# Substitutions in a minibinder against glycine cleavage system H protein

The target is glycine cleavage system H protein from *Vibrio vulnificus*.

Target sequence: MDKTLKFTESHEWVRDNGDGTVTIGISEHAQEMLGDVVFVELPELEAEIEAGESFSLVESVKAASDIYAPVTGEVVEVNEELSDSPELINEEPYEGGWIVKVKLSDPSELDNLKDAEEYLNSIEED

Starting binder: SRKARGRRELREIIKEVFRNLEYATEEELERRHELSRRYNKTGDFEAIRGEMRELLRRVLERAARQ

This is the structural model for those sequences.
């Protein structure tokens, strides 16, 4: 796992691409809790998302979970491979399993997220 | 917009099926997934809306009969 990733309490990860955009997906821990993913709802390009708002839904064989926006911005790319290969969420959660790329409206929102060490410690509490 | 309403309706149907998962058949779950994948590829919720709503109706009727 890339240690520069940022995380939410609801298990979304954020990669800062360095160009004013971020890539967003769900963590290895999240895909373990979900089980085999069979469907990912993809938002429309140019959709506006607001930090804390549900922007997508991931469905496994046993559960459906909202995916919450870690940041505010505009969707500039969606991972269309997830339409045919939703199992990429399980197999490559931090690589091929990315969901959206977002152009940031407020880059300072990244400072509100957990760094990788904080996140990993939070899921190991049990 | 019509697309935004379709996305909200799809999400609500999926969530309601999972709230009643024990009353859905495996065949219904497979078909619901196929319809959702079709929607992801086409963006056309109206093309699948009737089948999704009928599927949910059967699940809810089964739940109500227990």

All structures and binding effects here are computed, and it would take experiments to confirm them.

## Mutant 1

The parent, meaning the best design so far, is initially the starting binder. It gets arginine in place of Asn40, a helix 2 residue that rests on target Phe39 and hydrogen-bonds to the backbone of target Val40.

The predicted change in binding is a decrease. No reliable pose emerges, but arginine may be too long to reproduce asparagine's backbone bond.

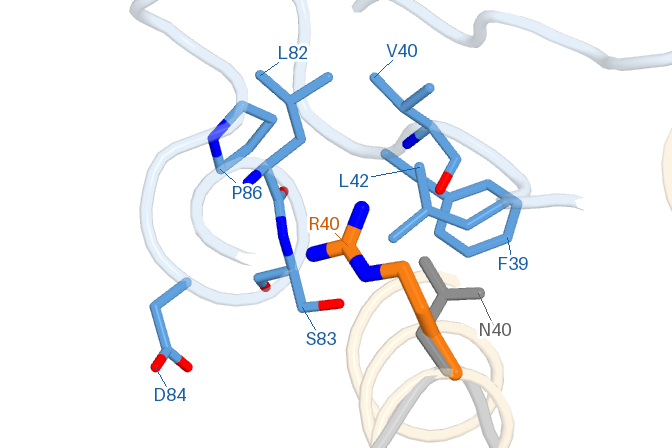
Arginine (orange) in place of Asn40 (gray), overlaid on the parent's pose near target Phe39, Val40 and Leu42 (blue). In every panel, a dashed line is a polar contact in that particular model; some don't hold up in repeat predictions, and the text doesn't count them.

## Mutant 2

Valine goes in place of binder Ser36, which lies against target Phe39 from helix 2.

This variant is expected to bind less strongly. Its placement is uncertain, though valine's beta branch generally suits helices poorly.

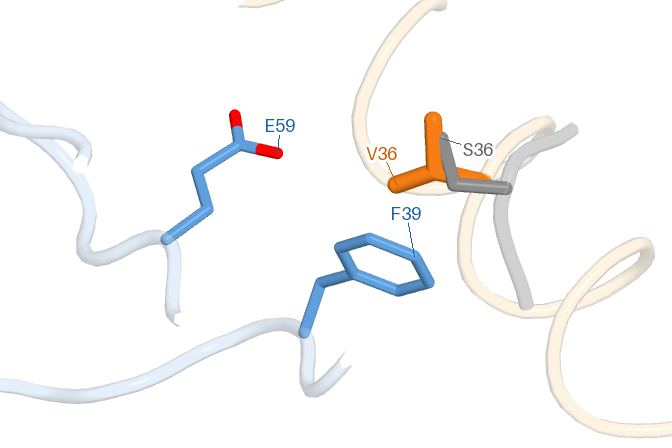
Valine in place of Ser36, with target Phe39 and Glu59.

## Mutant 3

Isoleucine goes in place of the same Ser36, beside target Phe39.

The computed verdict is that it destabilizes binding, again without a dependable pose. Both substitutions add a hydrophobic, beta-branched side chain, so shape may be the shared problem.

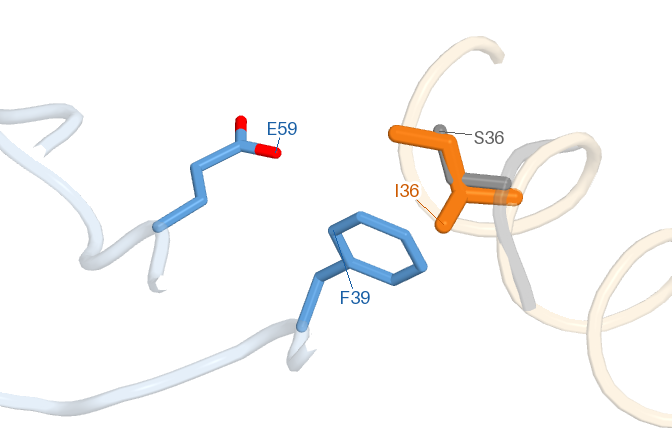
Isoleucine in place of Ser36, overlaid on the parent's pose near target Phe39 and Glu59.

## Mutant 4

The binder gets arginine in place of Lys3, tyrosine in place of Lys15, glutamine in place of Asn40 and phenylalanine in place of Ile48. On helix 1, Lys3 touches target Glu44 and Lys15 forms a salt bridge with target Asp66. Asn40 holds the target backbone, while Ile48 on helix 3 has no lasting target contact.

Predicted binding decreases. The complex is too uncertain to read, and no single substitution can be blamed.

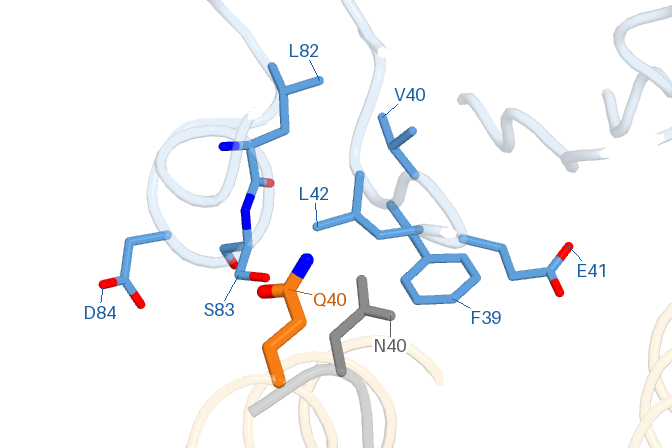
Glutamine in place of Asn40, overlaid on the parent's pose near target Phe39, Val40 and Leu42.

## Mutant 5

Arginine goes in place of binder Leu21, which only grazes target Lys62 from helix 1.

This variant is predicted to bind far more strongly and becomes the parent. Arg21 finds no steady partner, although binder Arg11 gains a salt bridge to target Asp66. Extra positive charge may suit this acidic target, but the local contacts don't explain so large a gain.

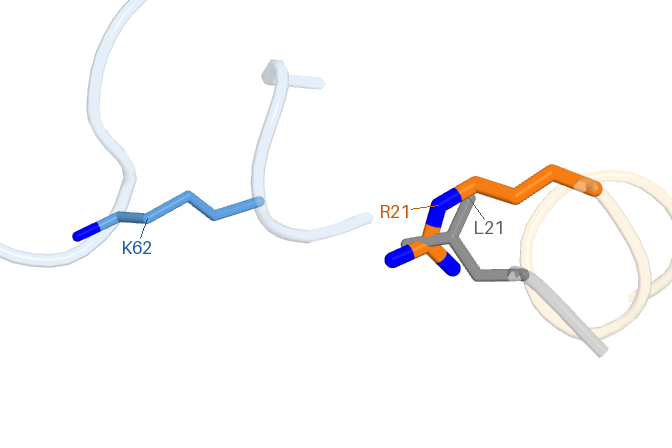
Arginine in place of Leu21, with target Lys62.

## Mutant 6

Glutamate goes in place of binder Gly6, a helix 1 residue with no persistent target contact.

The substitution is modelled as stabilizing for binding and is carried forward. Glu6 has no steady contact either, so the benefit may come from firming up the helix, where glycine is unfavorably flexible.

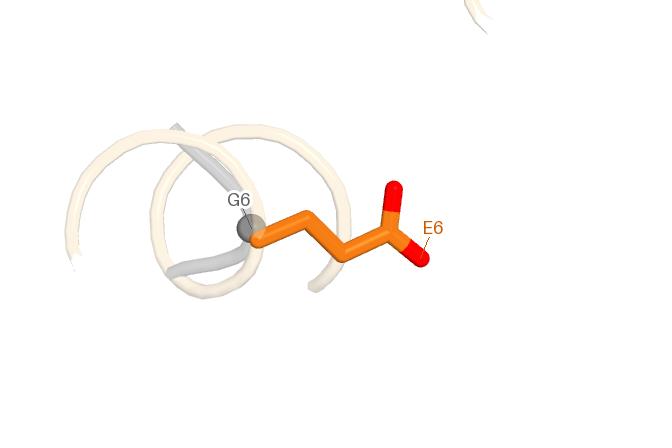
Glutamate in place of Gly6, with no target residue near enough to draw.

## Mutant 7

Alanine goes in place of binder Lys3, which in this parent forms a salt bridge with target Glu44.

The computed effect is a drop in binding. Ala3 hardly reaches that glutamate, and binder Arg7 stops packing against it. Losing the charge pair probably outweighs a new contact between binder Arg37 and target Phe39.

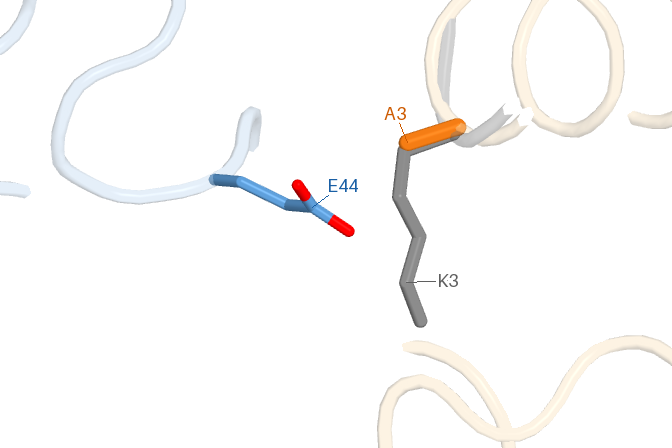
Alanine in place of Lys3, with target Glu44.

## Mutant 8

Glutamate goes in place of binder Asn40, which now sits against target Phe39 and Leu42 and hydrogen-bonds to the target backbone at Val40 and Leu42.

This variant is expected to bind far less strongly. Glu40 loses those contacts and lies near the like charge of target Glu41, while the bridge from binder Lys41 to target Asp84 disappears. Repulsion and the loss of asparagine's hydrogen-bond donor are both plausible causes.

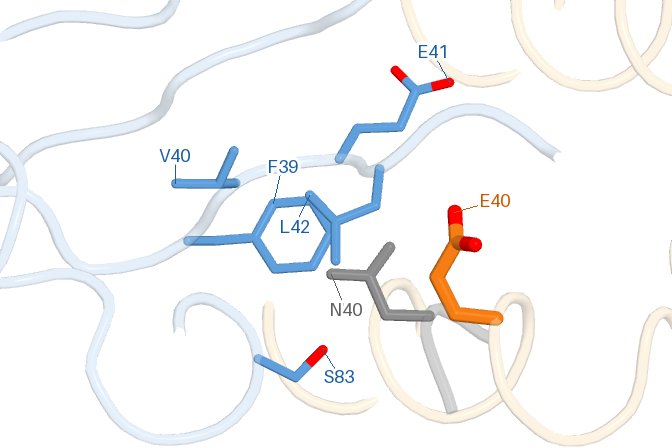
Glutamate in place of Asn40, with target Phe39, Val40, Glu41 and Leu42.

## Mutant 9

Tyrosine goes in place of binder His33 on helix 2, which touches target Val38 and hydrogen-bonds to target Glu59.

The prediction is that it destabilizes binding. Tyr33 keeps the same contacts, and binder Lys15 loses some packing against target Asp66, which explains little.

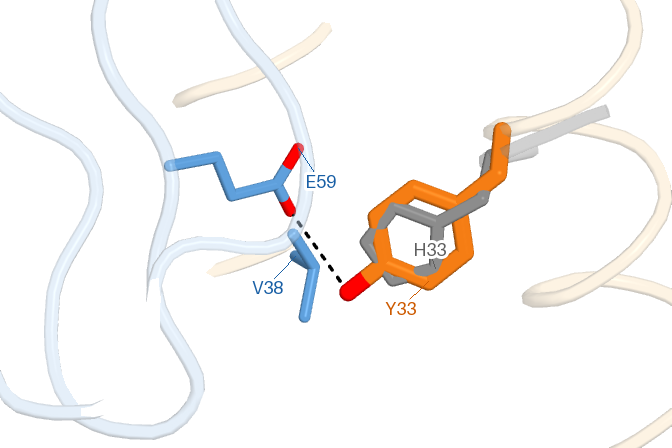
Tyrosine in place of His33, with target Val38 and Glu59.

## Mutant 10

The binder gets histidine in place of Phe18, lysine in place of Arg32, tyrosine in place of His33 and leucine in place of Ser36. Phe18, on helix 1, covers target Val61 through Ala64. Arg32 and His33 both engage target Glu59, and Ser36 meets target Phe39.

Predicted binding increases, and all four enter the parent. His18 keeps most of the old packing and adds hydrogen bonds to target Glu59 and the target backbone at Lys62 and Ala63. Lys32 preserves the salt bridge, while Tyr33 and Leu36 both touch target Phe39. The new hydrogen bonds are an appealing explanation, but the credit belongs to the group. Tyr33 alone is unfavorable in mutant 9, so it either depends on its neighbors or is offset by them.

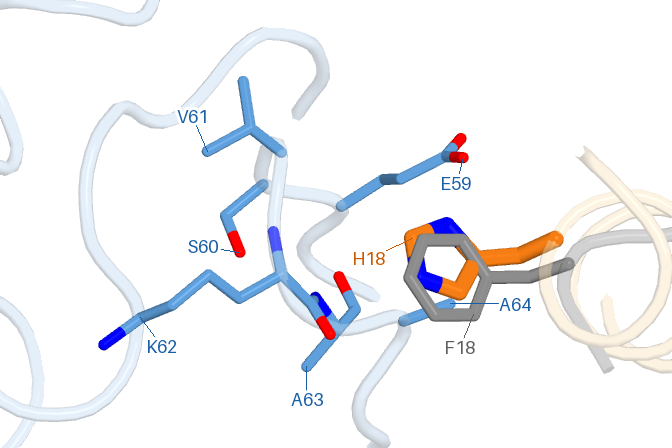
Histidine in place of Phe18, with target Glu59, Lys62, Ala63 and Ala64.

## Mutant 11

Leucine goes in place of binder Asn40, still bonded to the backbone of target Val40 and Leu42.

This variant is modelled as binding far more weakly, with no trustworthy pose. Leucine is similar in size but its side chain cannot hydrogen-bond, which suggests that the amide matters.

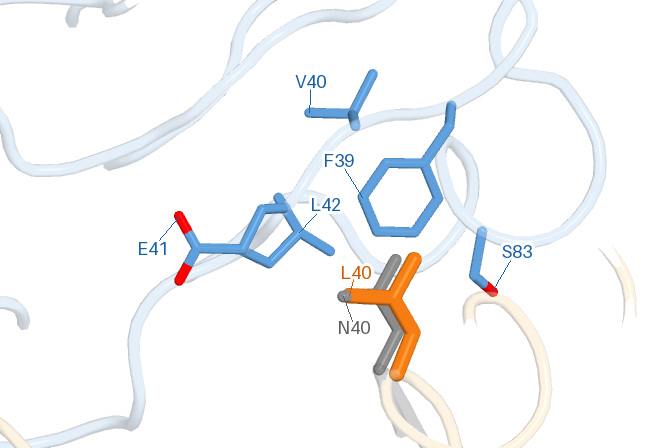
Leucine in place of Asn40, with target Phe39, Val40 and Leu42.

## Mutant 12

The binder gets methionine in place of Lys15, tyrosine in place of His18, tryptophan in place of Arg21 and threonine in place of Arg37. Respectively, the old residues pair with target Asp66, bond to target Glu59 and nearby backbone, brush target Val61 and Lys62, and touch target Ser83.

The computed verdict is strongly destabilizing for binding. No clear pose is available, but removing three positive charges against an acidic target may contribute.

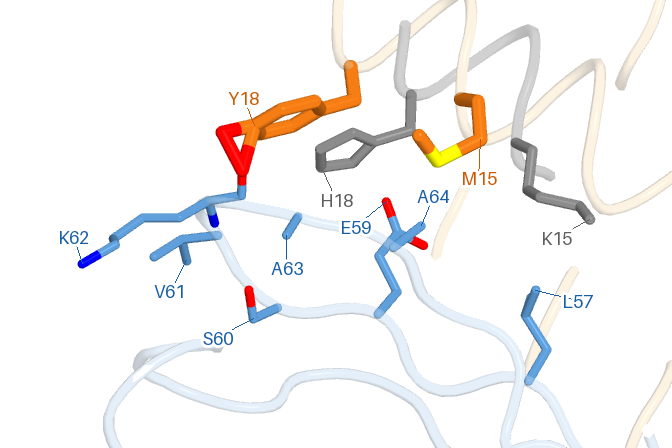
Tyrosine in place of His18 and methionine in place of Lys15, with target Leu57 and Glu59 through Ala64.

## Mutant 13

Asparagine goes in place of binder Arg7 on helix 1. On the target, this arginine bridges Glu41 and Glu44, bonds to the Leu42 backbone and leans on Pro43.

The predicted change in binding is a large decrease. Asn7 only skims target Glu41, and binder Arg11 loses a hydrogen bond to target Ser54. Asparagine apparently lacks the necessary reach and charge.

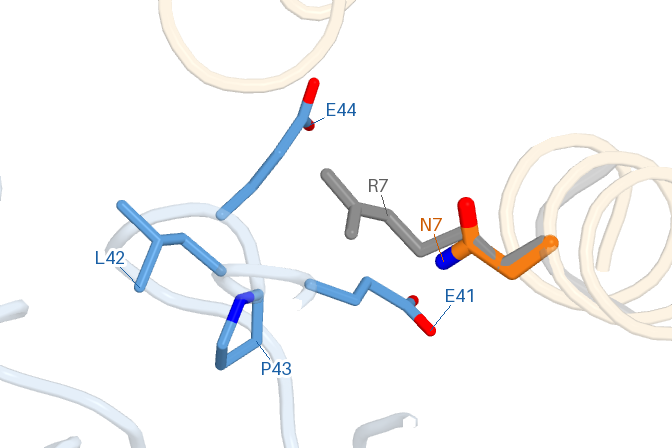
Asparagine in place of Arg7, with target Glu41 through Glu44.

## Mutant 14

The binder gets phenylalanine in place of His18, glutamine in place of Arg21, histidine in place of Tyr33 and alanine in place of Leu36. His18 and Tyr33 bond to target Glu59, Arg21 lightly touches target Val61 and Lys62, and Tyr33 and Leu36 meet target Phe39.

This variant is expected to bind less strongly. Phe18 packs without hydrogen bonds, Gln21 has no steady partner, and His33 misses target Phe39, although Ala36 still touches it. The lost bonds may matter, but the four effects can't be separated.

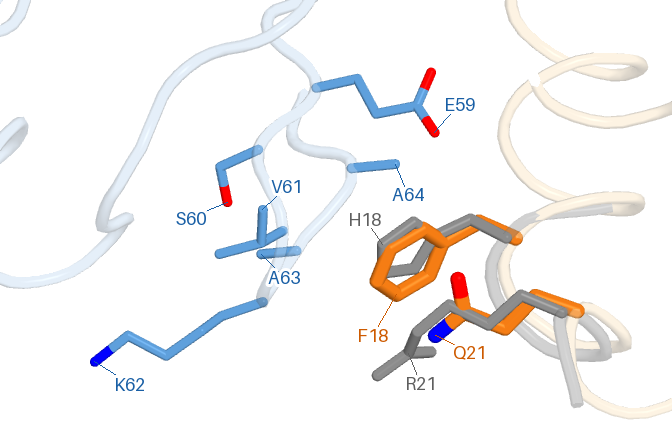
Phenylalanine in place of His18 and glutamine in place of Arg21, with target Glu59 through Ala64.

## Mutant 15

Methionine goes in place of binder His18, the hydrogen-bond partner of target Glu59, Lys62 and Ala63.

It is predicted to destabilize binding greatly. Met18 lies against target Glu59, Ala63 and Ala64 but makes none of those bonds, suggesting that packing alone is a poor substitute for the polar ring.

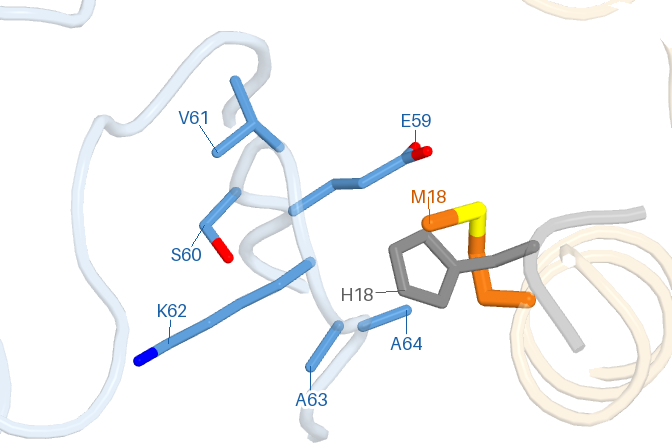
Methionine in place of His18, with target Glu59 through Ala64.

## Mutant 16

Tyrosine goes in place of binder Lys15, which lies along target Leu57 and pairs with target Asp66.

Computed binding falls sharply. Tyr15 touches target Leu57 and Ala64 and hydrogen-bonds to target Asp66, but the salt bridge is gone and binder His18 loses both bonds to the target backbone. The bulky, neutral ring probably disturbs its neighbor as well as removing a useful charge.

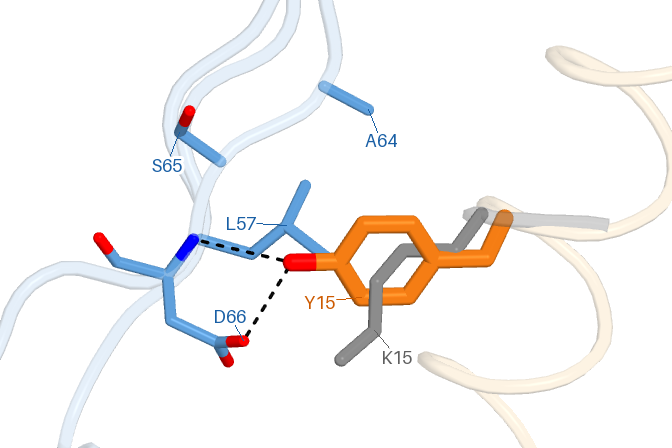
Tyrosine in place of Lys15, with target Leu57, Ala64 and Asp66.

## Mutant 17

Tyrosine goes in place of binder Arg7, the salt-bridge partner of target Glu41 and Glu44.

This variant is predicted to bind far less strongly. Tyr7 scarcely contacts either glutamate, so size evidently cannot stand in for arginine's charge and hydrogen bonding.

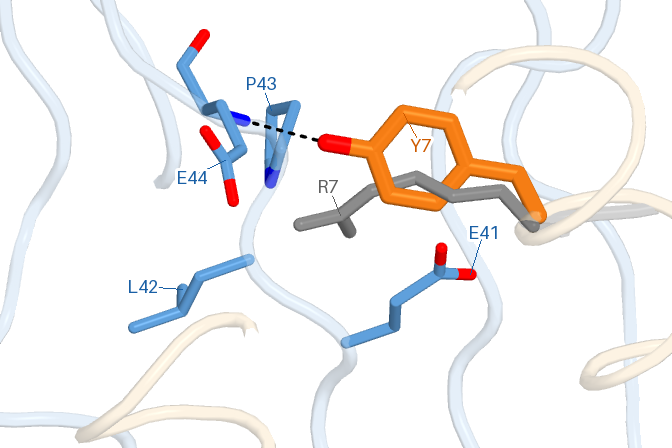
Tyrosine in place of Arg7, with target Glu41 through Glu44.

## What the predictions favor

The best design is mutant 10, predicted to bind far better than the start and with a confidently modelled interface. Its new residues are Glu6, His18, Arg21, Lys32, Tyr33 and Leu36.

Final binder: SRKARERRELREIIKEVHRNREYATEEELERKYELLRRYNKTGDFEAIRGEMRELLRRVLERAARQ

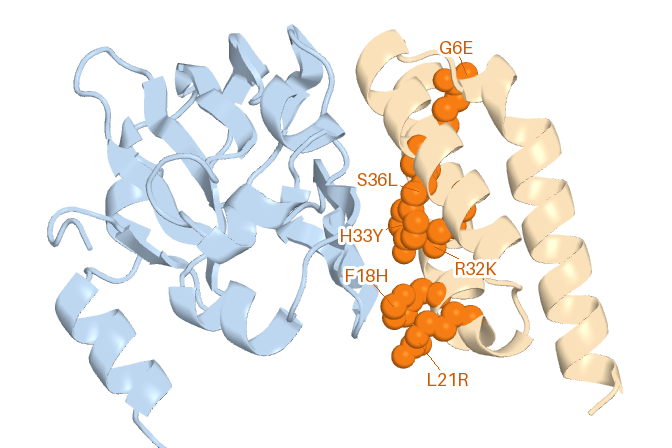
The final complex, with the target pale blue, the binder pale orange and side chains that differ from the start as orange spheres.

The predictions favor long, positive side chains facing the target's carboxylates. Binder Lys3, Arg7 and Lys15 meet target Glu44, Glu41 and Asp66, and every neutral replacement tried lowers predicted binding. Binder Arg11, Lys32 and Lys41 pair with target Glu41, Glu59 and Asp84 respectively, though none is tested alone.

They also favor compact polar groups that bond to the target backbone, namely binder Asn40 and His18. Binder Tyr33 and Leu36 cover the hydrophobic patch at target Val38 and Phe39, but are supported only as part of a combination. Binder Glu6 and Arg21 appear to help indirectly.

The models argue against beta-branched residues at binder position 36, against trading interface salt bridges for aromatic bulk, and against hydrophobic replacements for His18. At binder position 40 they favor keeping asparagine over longer, acidic or nonpolar side chains.